Interviewer: The target is a ubiquitin-like protease family profile domain-containing protein from Brachionus: MPDFYTIDNAPFNPEKLSQSLFAQVFHARDHWVVVSNYNPSYVVSDDGYYSWFLYDSMNNPKYYQNSIKPALKRLSGGSRFFNIINVKVSKQKGTKDCGLFALGYSLALAMDIDPGKLVFDQNKIRSEFSEIIKNQNLYLFPSAVKENHNPKFTSICVDLL

The starting nanobody, numbered sequentially, is: QVQLQESGGGLVQAGDSLRLSCTTSGSTFSTRAMGWFRQAPGEEREFGASISPVGITRYADSVKGRFTISRDNAKNTVYLQMNSLKAEDTAVYYCAATKGGRLEREEDVQYWGQGTQVTVSS

Folding the sequences together gives this model.
């Protein structure tokens, strides 16, 4: 298993983060999202800036992104410039399961699976969640793979003094 | 911008073990799949082993069970432990860094090392 670091649960060291695969569940404006430095489908940019992938089951980054930018700057070693990539994922039904989807994205990333190619079975995940936790066996949540998944990534360079 | 430097090659006897190392420059090592390819004289370069950023490994059938790929993200280094070496393992071994998180085909490779010679004598 690769080492994952989170800013909520461990001492933070930005130099160590640049050497590590990272995924963090963020709670912002009553919504849970995942921020990671990794997407299995992404072609790595050589611009030298940190790149942060945002996985949001509501596909609504404008709702909360200004509240997470200060944290992204710290994760970027205080860098003035960093990239945000809003990964297109299948939207959840309703508004109450964003935490389950955030966990689902994190597990998919740990298994080297692009969450953008998954359509989670929301009802089945809800019914199986307690068994997953009880058994301590982390595995991919019930899902189907999108046909003809061909992701396009749009990087937004953030300038945050 | 990424530079790859292999080390650990040499001349060994059949049945011996050898460990190759590949150190990378740059800040994106931890998010790239890494791998080893090899090229015997007069042959095309062939896949040997790969390791994804999350640690999922894949091996060519000819080396499975004998070779082990690993990575140390803190040292920006990928390793190939080669056990039970055979004469047919004689080749130049190339470290490869992919464009992203998967190494499925040679065309996924963005950067190659210069290669290190491994020679296995009978």
């Amino acid at each position: 298993m690769p080492d994952f670091y989170t800013i909520d649960n461990a001492p933070f060291n930005p130099e160590k983060l640049s050497q590590s695969l990272f995924a963090q569940v963020f709670h912002a404006r009553d919504h849970w999202v995942v921020v990671s430095n990794y997407n299995p489908s992404y072609v790595v940019s050589d611009d030298g800036y940190y790149s942060w992938f945002l996985y949001d089951s509501m596909n609504n980054p404008k709702y909360y992104q200004n509240s997470i930018k200060p944290a992204l700057k710290r994760l970027s070693g205080g860098s003035r410039f960093f990239n945000i990539i809003n990964v297109k994922v299948s939207k959840q039904k309703g508004t109450k399961d964003c935490g389950l989807f955030a966990l689902g994205y994190s597990l998919a990333l740990a298994m080297d699976i692009d969450p953008g190619k998954l359509v989670f079975d929301q009802n089945k995940i809800r019914s199986e969640f307690s068994e997953i936790i009880k058994n301590q066996n982390l595995y991919l949540f019930p899902s189907a793979v999108k046909e003809n998944h061909n992701p396009k990534f749009t990087s937004i360079c953030v300038d945050l003094l | 911008q990424v530079q790859l430097q292999e080390s650990g090659g040499g001349l060994v006897q059949a049945g011996d073990s050898l460990r190759l190392s590949c150190t990378t420059s740059g800040s994106t090592f931890s998010t790239r799949a890494m791998g080893w390819f090899r090229q015997a004289p007069g042959e095309e370069r062939e896949f040997g082993a790969s390791i994804s950023p999350v640690g999922i490994t894949r091996y060519a059938d000819s080396v499975k069970g004998r070779f082990t790929i690993s990575r140390d993200n803190a040292k920006n280094t990928v390793y190939l432990q080669m056990n039970s070496l055979k004469a047919e393992d004689t080749a130049v071994y190339y470290c490869a860094a992919t464009k992203g998180g998967r190494l499925e085909r040679e065309e996924d490779v963005q950067y190659w090392g210069q290669g290190t010679q491994v020679t296995v004598s009978s």

Designer: All structures and binding effects here are computed predictions, not measurements.

Interviewer: The first round is K99→R in CDR3, where the lysine's backbone hydrogen-bonds to that of target V44. Would you call the result a stronger or weaker binder?

Designer: Neither; predicted binding is comparable, so lysine stays. The arginine can't be placed reliably, but it preserves a long, positive side chain.

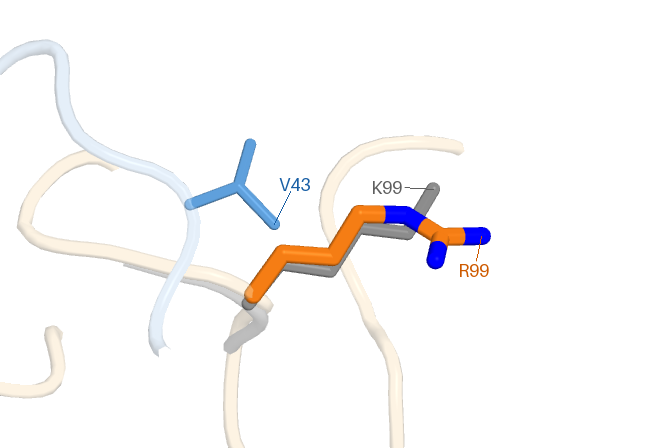
K99→R beside target V43, with the old side chain gray, the new one orange and the target blue. Throughout, dashed lines are the polar contacts of just the one model drawn; the description keeps to bonds found in a majority of the models.

Interviewer: In R32→H/I56→L/G101→R, the arginine rests against target V44 and forms a salt bridge with D46. The isoleucine grazes target M111 and D112, and the glycine skims target Y38, P40, Y42 and D112. Tighter or looser?

Designer: Looser, by prediction, with no dependable pose. Losing the salt bridge or crowding the glycine's space could hurt, but no mutation is isolated.

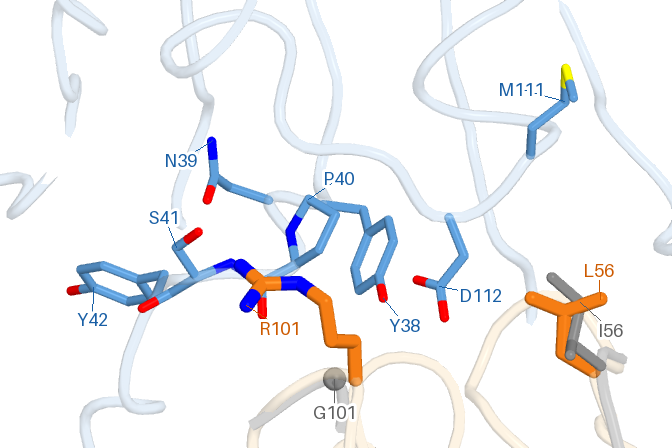
G101→R and I56→L laid onto the earlier pose, near target Y38, P40, Y42, M111 and D112.

Interviewer: Is the binder worse after A33→S/S52→G? Its A33 has no steady contact, while its S52 hydrogen-bonds to target D112.

Designer: Yes, it is expected to bind worse. The geometry is uncertain. Glycine lacks serine's hydroxyl, a plausible cost, though A33→S may contribute.

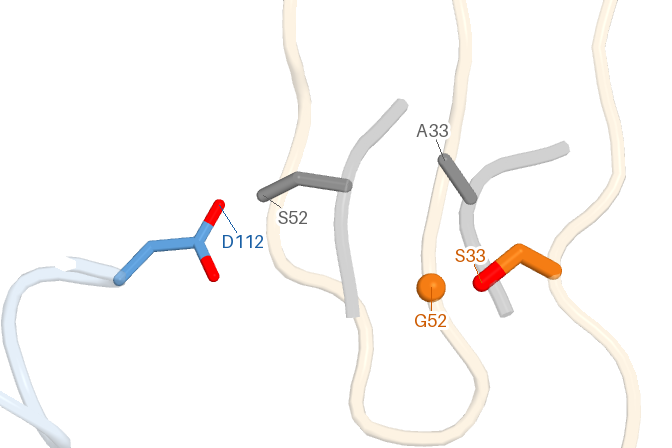
S52→G and A33→S with target D112.

Interviewer: T98→N changes a CDR3 residue with no lasting hold on the target. Stronger or weaker?

Designer: Weaker, the prediction says. No trustworthy pose emerges, and the contacts don't explain the loss.

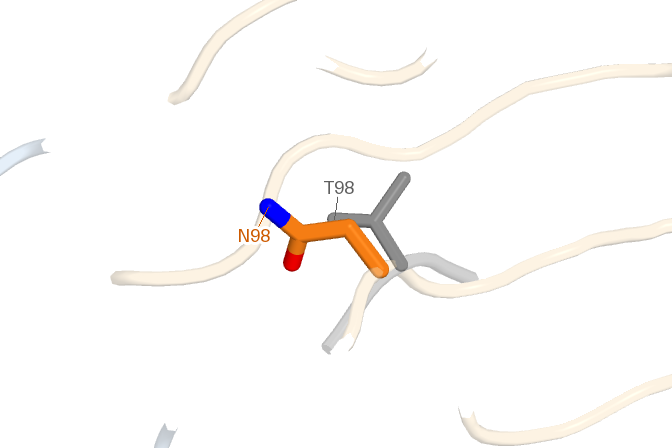
T98→N, with no target residue close enough to draw.

Interviewer: T31→L replaces a CDR1 threonine lying against target N37 and Y38. Is that tighter or looser than the best design so far?

Designer: Tighter, as modelled, so it carries forward. Leucine keeps the contact with target N37 but not Y38. Its larger nonpolar side chain may bury more surface, though the contacts alone don't account for the gain.

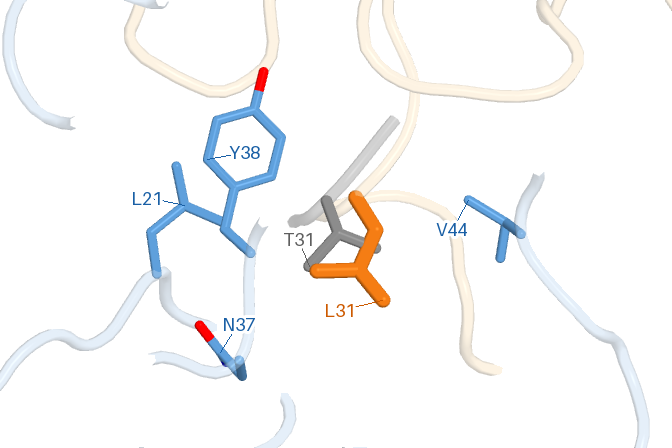
T31→L among target L21, N37, Y38 and V44.

Interviewer: In R58→Y/K99→R/D108→N, only the lysine starts with a steady contact, its backbone bond to target V44. Does binding get worse?

Designer: No, it is predicted to be about the same, and none is kept. The backbone bond survives. Binder Y58 hydrogen-bonds to target D112, which binder S52 and I56 now press against, and binder R102 no longer sits near the like-charged target K117. Extra contacts need not bring a net gain.

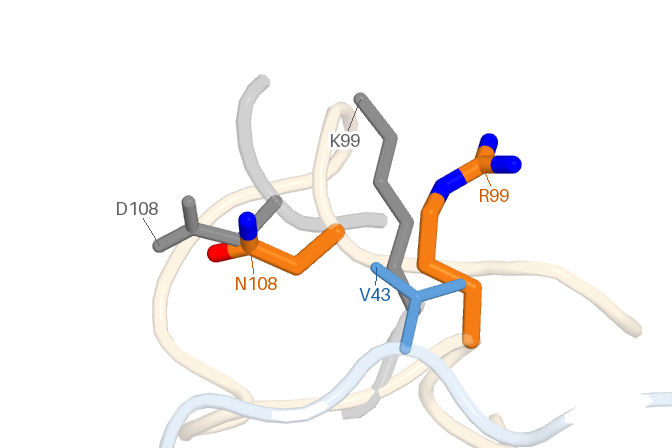
K99→R and D108→N with target V43.

Interviewer: What about K99→R alone on the L31 design, where the lysine still bonds to target V44? Stronger or weaker?

Designer: Neither, by prediction, so lysine remains. Arginine leans on target V43 and retains the backbone bond, which either residue can supply.

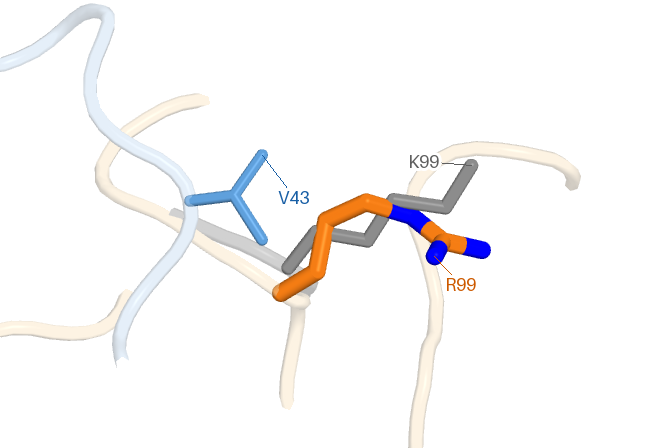
K99→R next to target V43.

Interviewer: Take L31→F/I56→L/G101→K. The leucine contacts target N37, the isoleucine meets target M111, and the glycine brushes target Y38, P40, Y42 and D112. Tighter or looser?

Designer: Far looser in the prediction, with no reliable placement. Both variants combining I56→L with a long, positive residue at binder position 101 fare badly. That makes those changes suspect, but phenylalanine could also be too bulky.

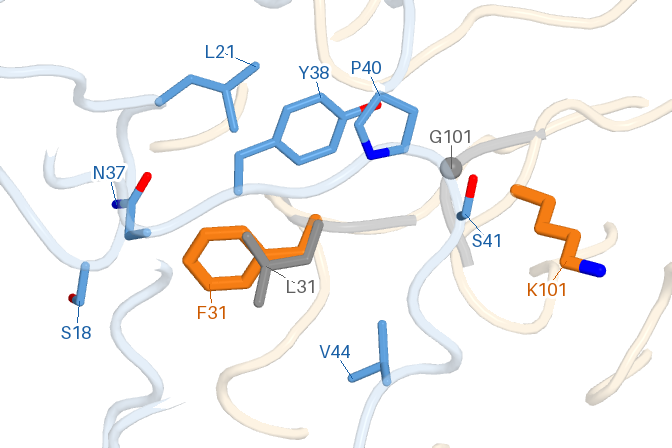
L31→F and G101→K near target S18, L21, N37, Y38 and P40.

Interviewer: Is the binder worse after K99→I, again at the backbone bond to target V44?

Designer: Yes, computed binding is much worse, and the pose is unresolved. Since lysine and arginine both serve, this site may need a long, flexible, positive side chain. Isoleucine is uncharged and branches near the backbone, which might disturb the bond.

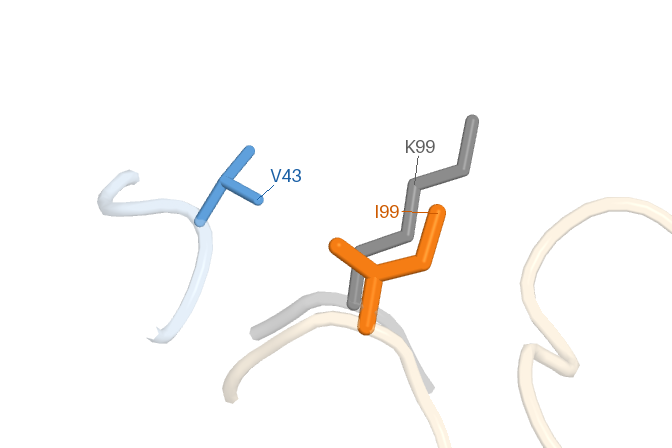
K99→I beside target V43.

Interviewer: L31→R/R32→I changes the leucine against target N37 and the arginine that touches target V44 and pairs with D46. Stronger or weaker?

Designer: Much weaker, as predicted, with no clear pose. Putting charge where leucine helps may be costly, as may removing the salt bridge; the effects can't be separated.

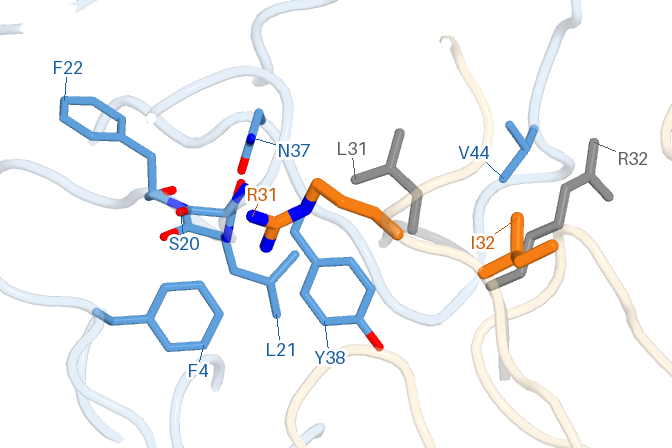
L31→R/R32→I laid onto the earlier pose, near target S20, L21, N37, Y38 and V44.

Interviewer: T57→A/K99→R/R105→Y alters two residues without stable contacts, plus the lysine bonded to target V44. Tighter or looser?

Designer: Neither; expected affinity matches the best design so far, which still carries only T31→L. The backbone bond persists, and binder A57 and Y105 don't engage the target, probably explaining the indifference.

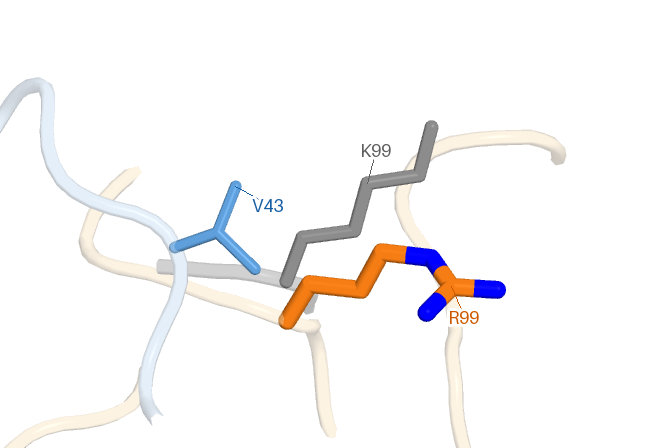
K99→R with target V43.

Interviewer: Consider R32→Y/R58→Y/K99→R. Binder R32 meets target V44 and D46, binder R58 has no steady partner, and the lysine has its backbone bond to target V44. Is binding worse?

Designer: No, it is predicted to be better, and all three carry forward. The pose shifts. Binder Y32 has no steady contact, binder Y58 hydrogen-bonds to target D112, and binder R99 keeps the backbone bond while nestling against target V44.

Binder L31 moves from target N37 to S20 and L21, and binder S30 bonds to target Q19's backbone. Binder T28 leaves target V44, and binder R102 leaves target K117. The other two mutations gave no gain alongside D108→N, so R32→Y may permit the shift, but it isn't tested alone.

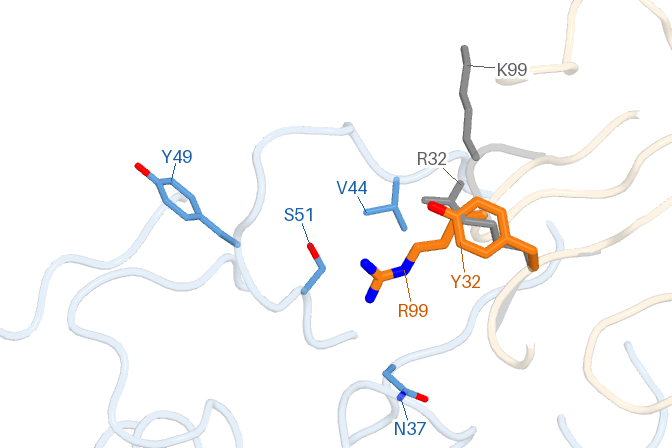
K99→R and R32→Y, with the old binder laid onto the new pose, near target N37, V44, Y49 and S51.

Interviewer: S30→G/D108→N replaces that serine bonded to target Q19 and an aspartate with no regular contact. Stronger or weaker?

Designer: Stronger, by prediction, and both are kept. The glycine only grazes target Q19 and L21, the asparagine settles against target V43, and binder L31 also reaches target S18. Glycine may let CDR1 fit closer, and a neutral amide may suit valine better than a charge does. Neither earns the credit alone.

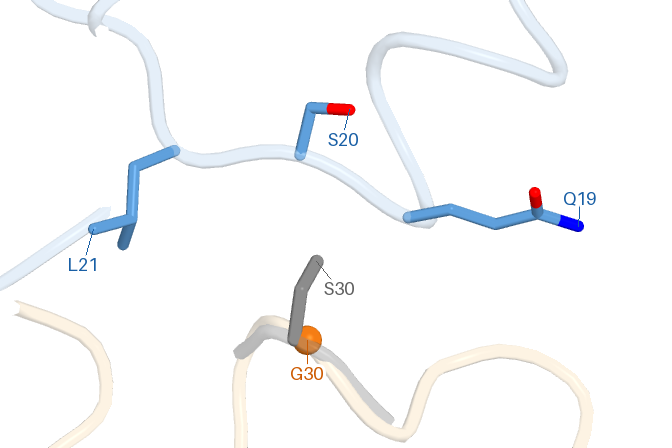
S30→G beside target Q19, S20 and L21.

Interviewer: V54→Y changes a CDR2 valine tucked against target L21, Y38 and D112. Tighter or looser?

Designer: Far looser, as modelled. Tyrosine touches target L21, Y38, L109 and A110, but binder S52 loses its hydrogen bond to target D112. The large ring probably pushes the loop away from that aspartate.

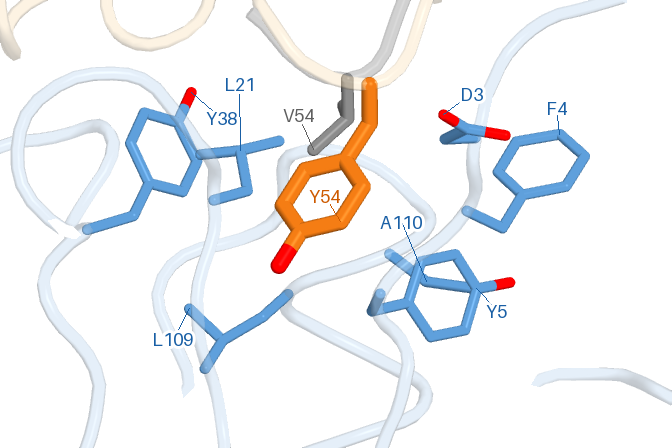
V54→Y among target L21, Y38, L109 and A110.

Interviewer: In T28→S/T98→N/L103→P, binder T28 rests on target S18, binder T98 brushes target V43, and the leucine has no steady contact. Is the binder worse?

Designer: No, predicted binding is about the same, so none is kept. The serine only skims target S18 and Q19, while the asparagine sits against target V43. Binder G101 gains a backbone bond with target Y42, and binder R99 loses a bond to target N37's backbone. These may cancel. T98→N hurt earlier, so its effect may depend on the pose or accompanying mutations.

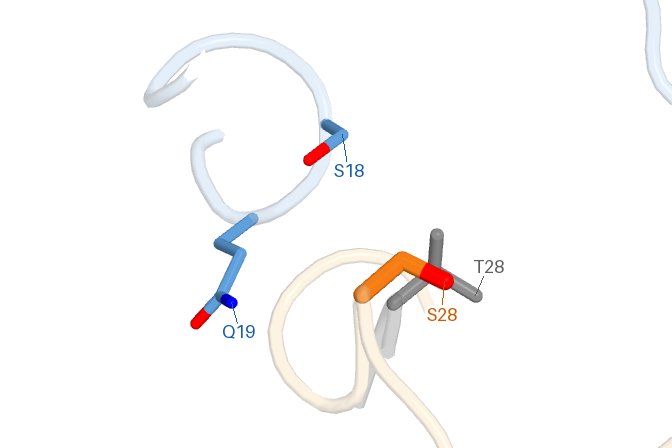
T28→S beside target S18 and Q19.

Interviewer: Which design is best overall?

Designer: The one carrying S30→G/T31→L/R32→Y/R58→Y/K99→R/D108→N. It is predicted to bind far better than the start, with moderate confidence in the interface: QVQLQESGGGLVQAGDSLRLSCTTSGSTFGLYAMGWFRQAPGEEREFGASISPVGITYYADSVKGRFTISRDNAKNTVYLQMNSLKAEDTAVYYCAATRGGRLEREENVQYWGQGTQVTVSS

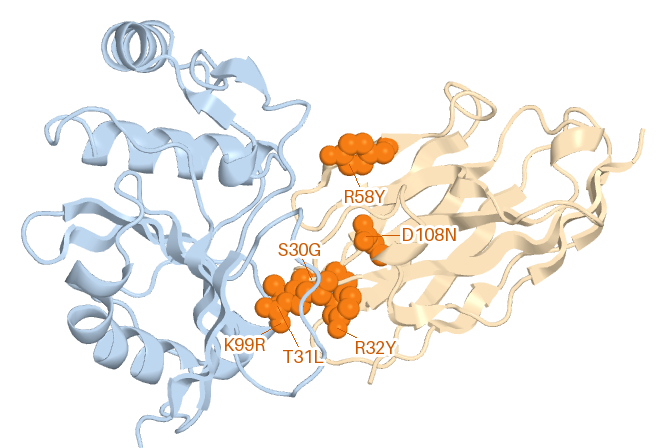
The whole final complex, with the target pale blue, the binder pale orange and side chains that differ from the start as orange spheres.

Interviewer: What does this target want from a binder?

Designer: The predictions favor leucine at binder position 31, lying along target S18 through L21; it is the only mutation that helps when made alone. In CDR2, they favor compact P53 and V54 against target L21 and Y38, and hydroxyls at binder positions 52 and 58 for target D112.

In CDR3, they favor lysine or arginine at 99, its backbone paired with target V44. Binder N108 and Q110 offer neutral side chains to target V43, binder Y111 hydrogen-bonds to target D46, and binder G101 pairs with target P40's backbone. The salt bridge from binder position 32 appears dispensable in the shifted pose.

They argue against a large ring at binder position 54 and isoleucine at 99. Less certainly, since these changes came with others, they disfavor arginine or phenylalanine at 31, losing the hydroxyl at 52, and long, positive side chains at 101.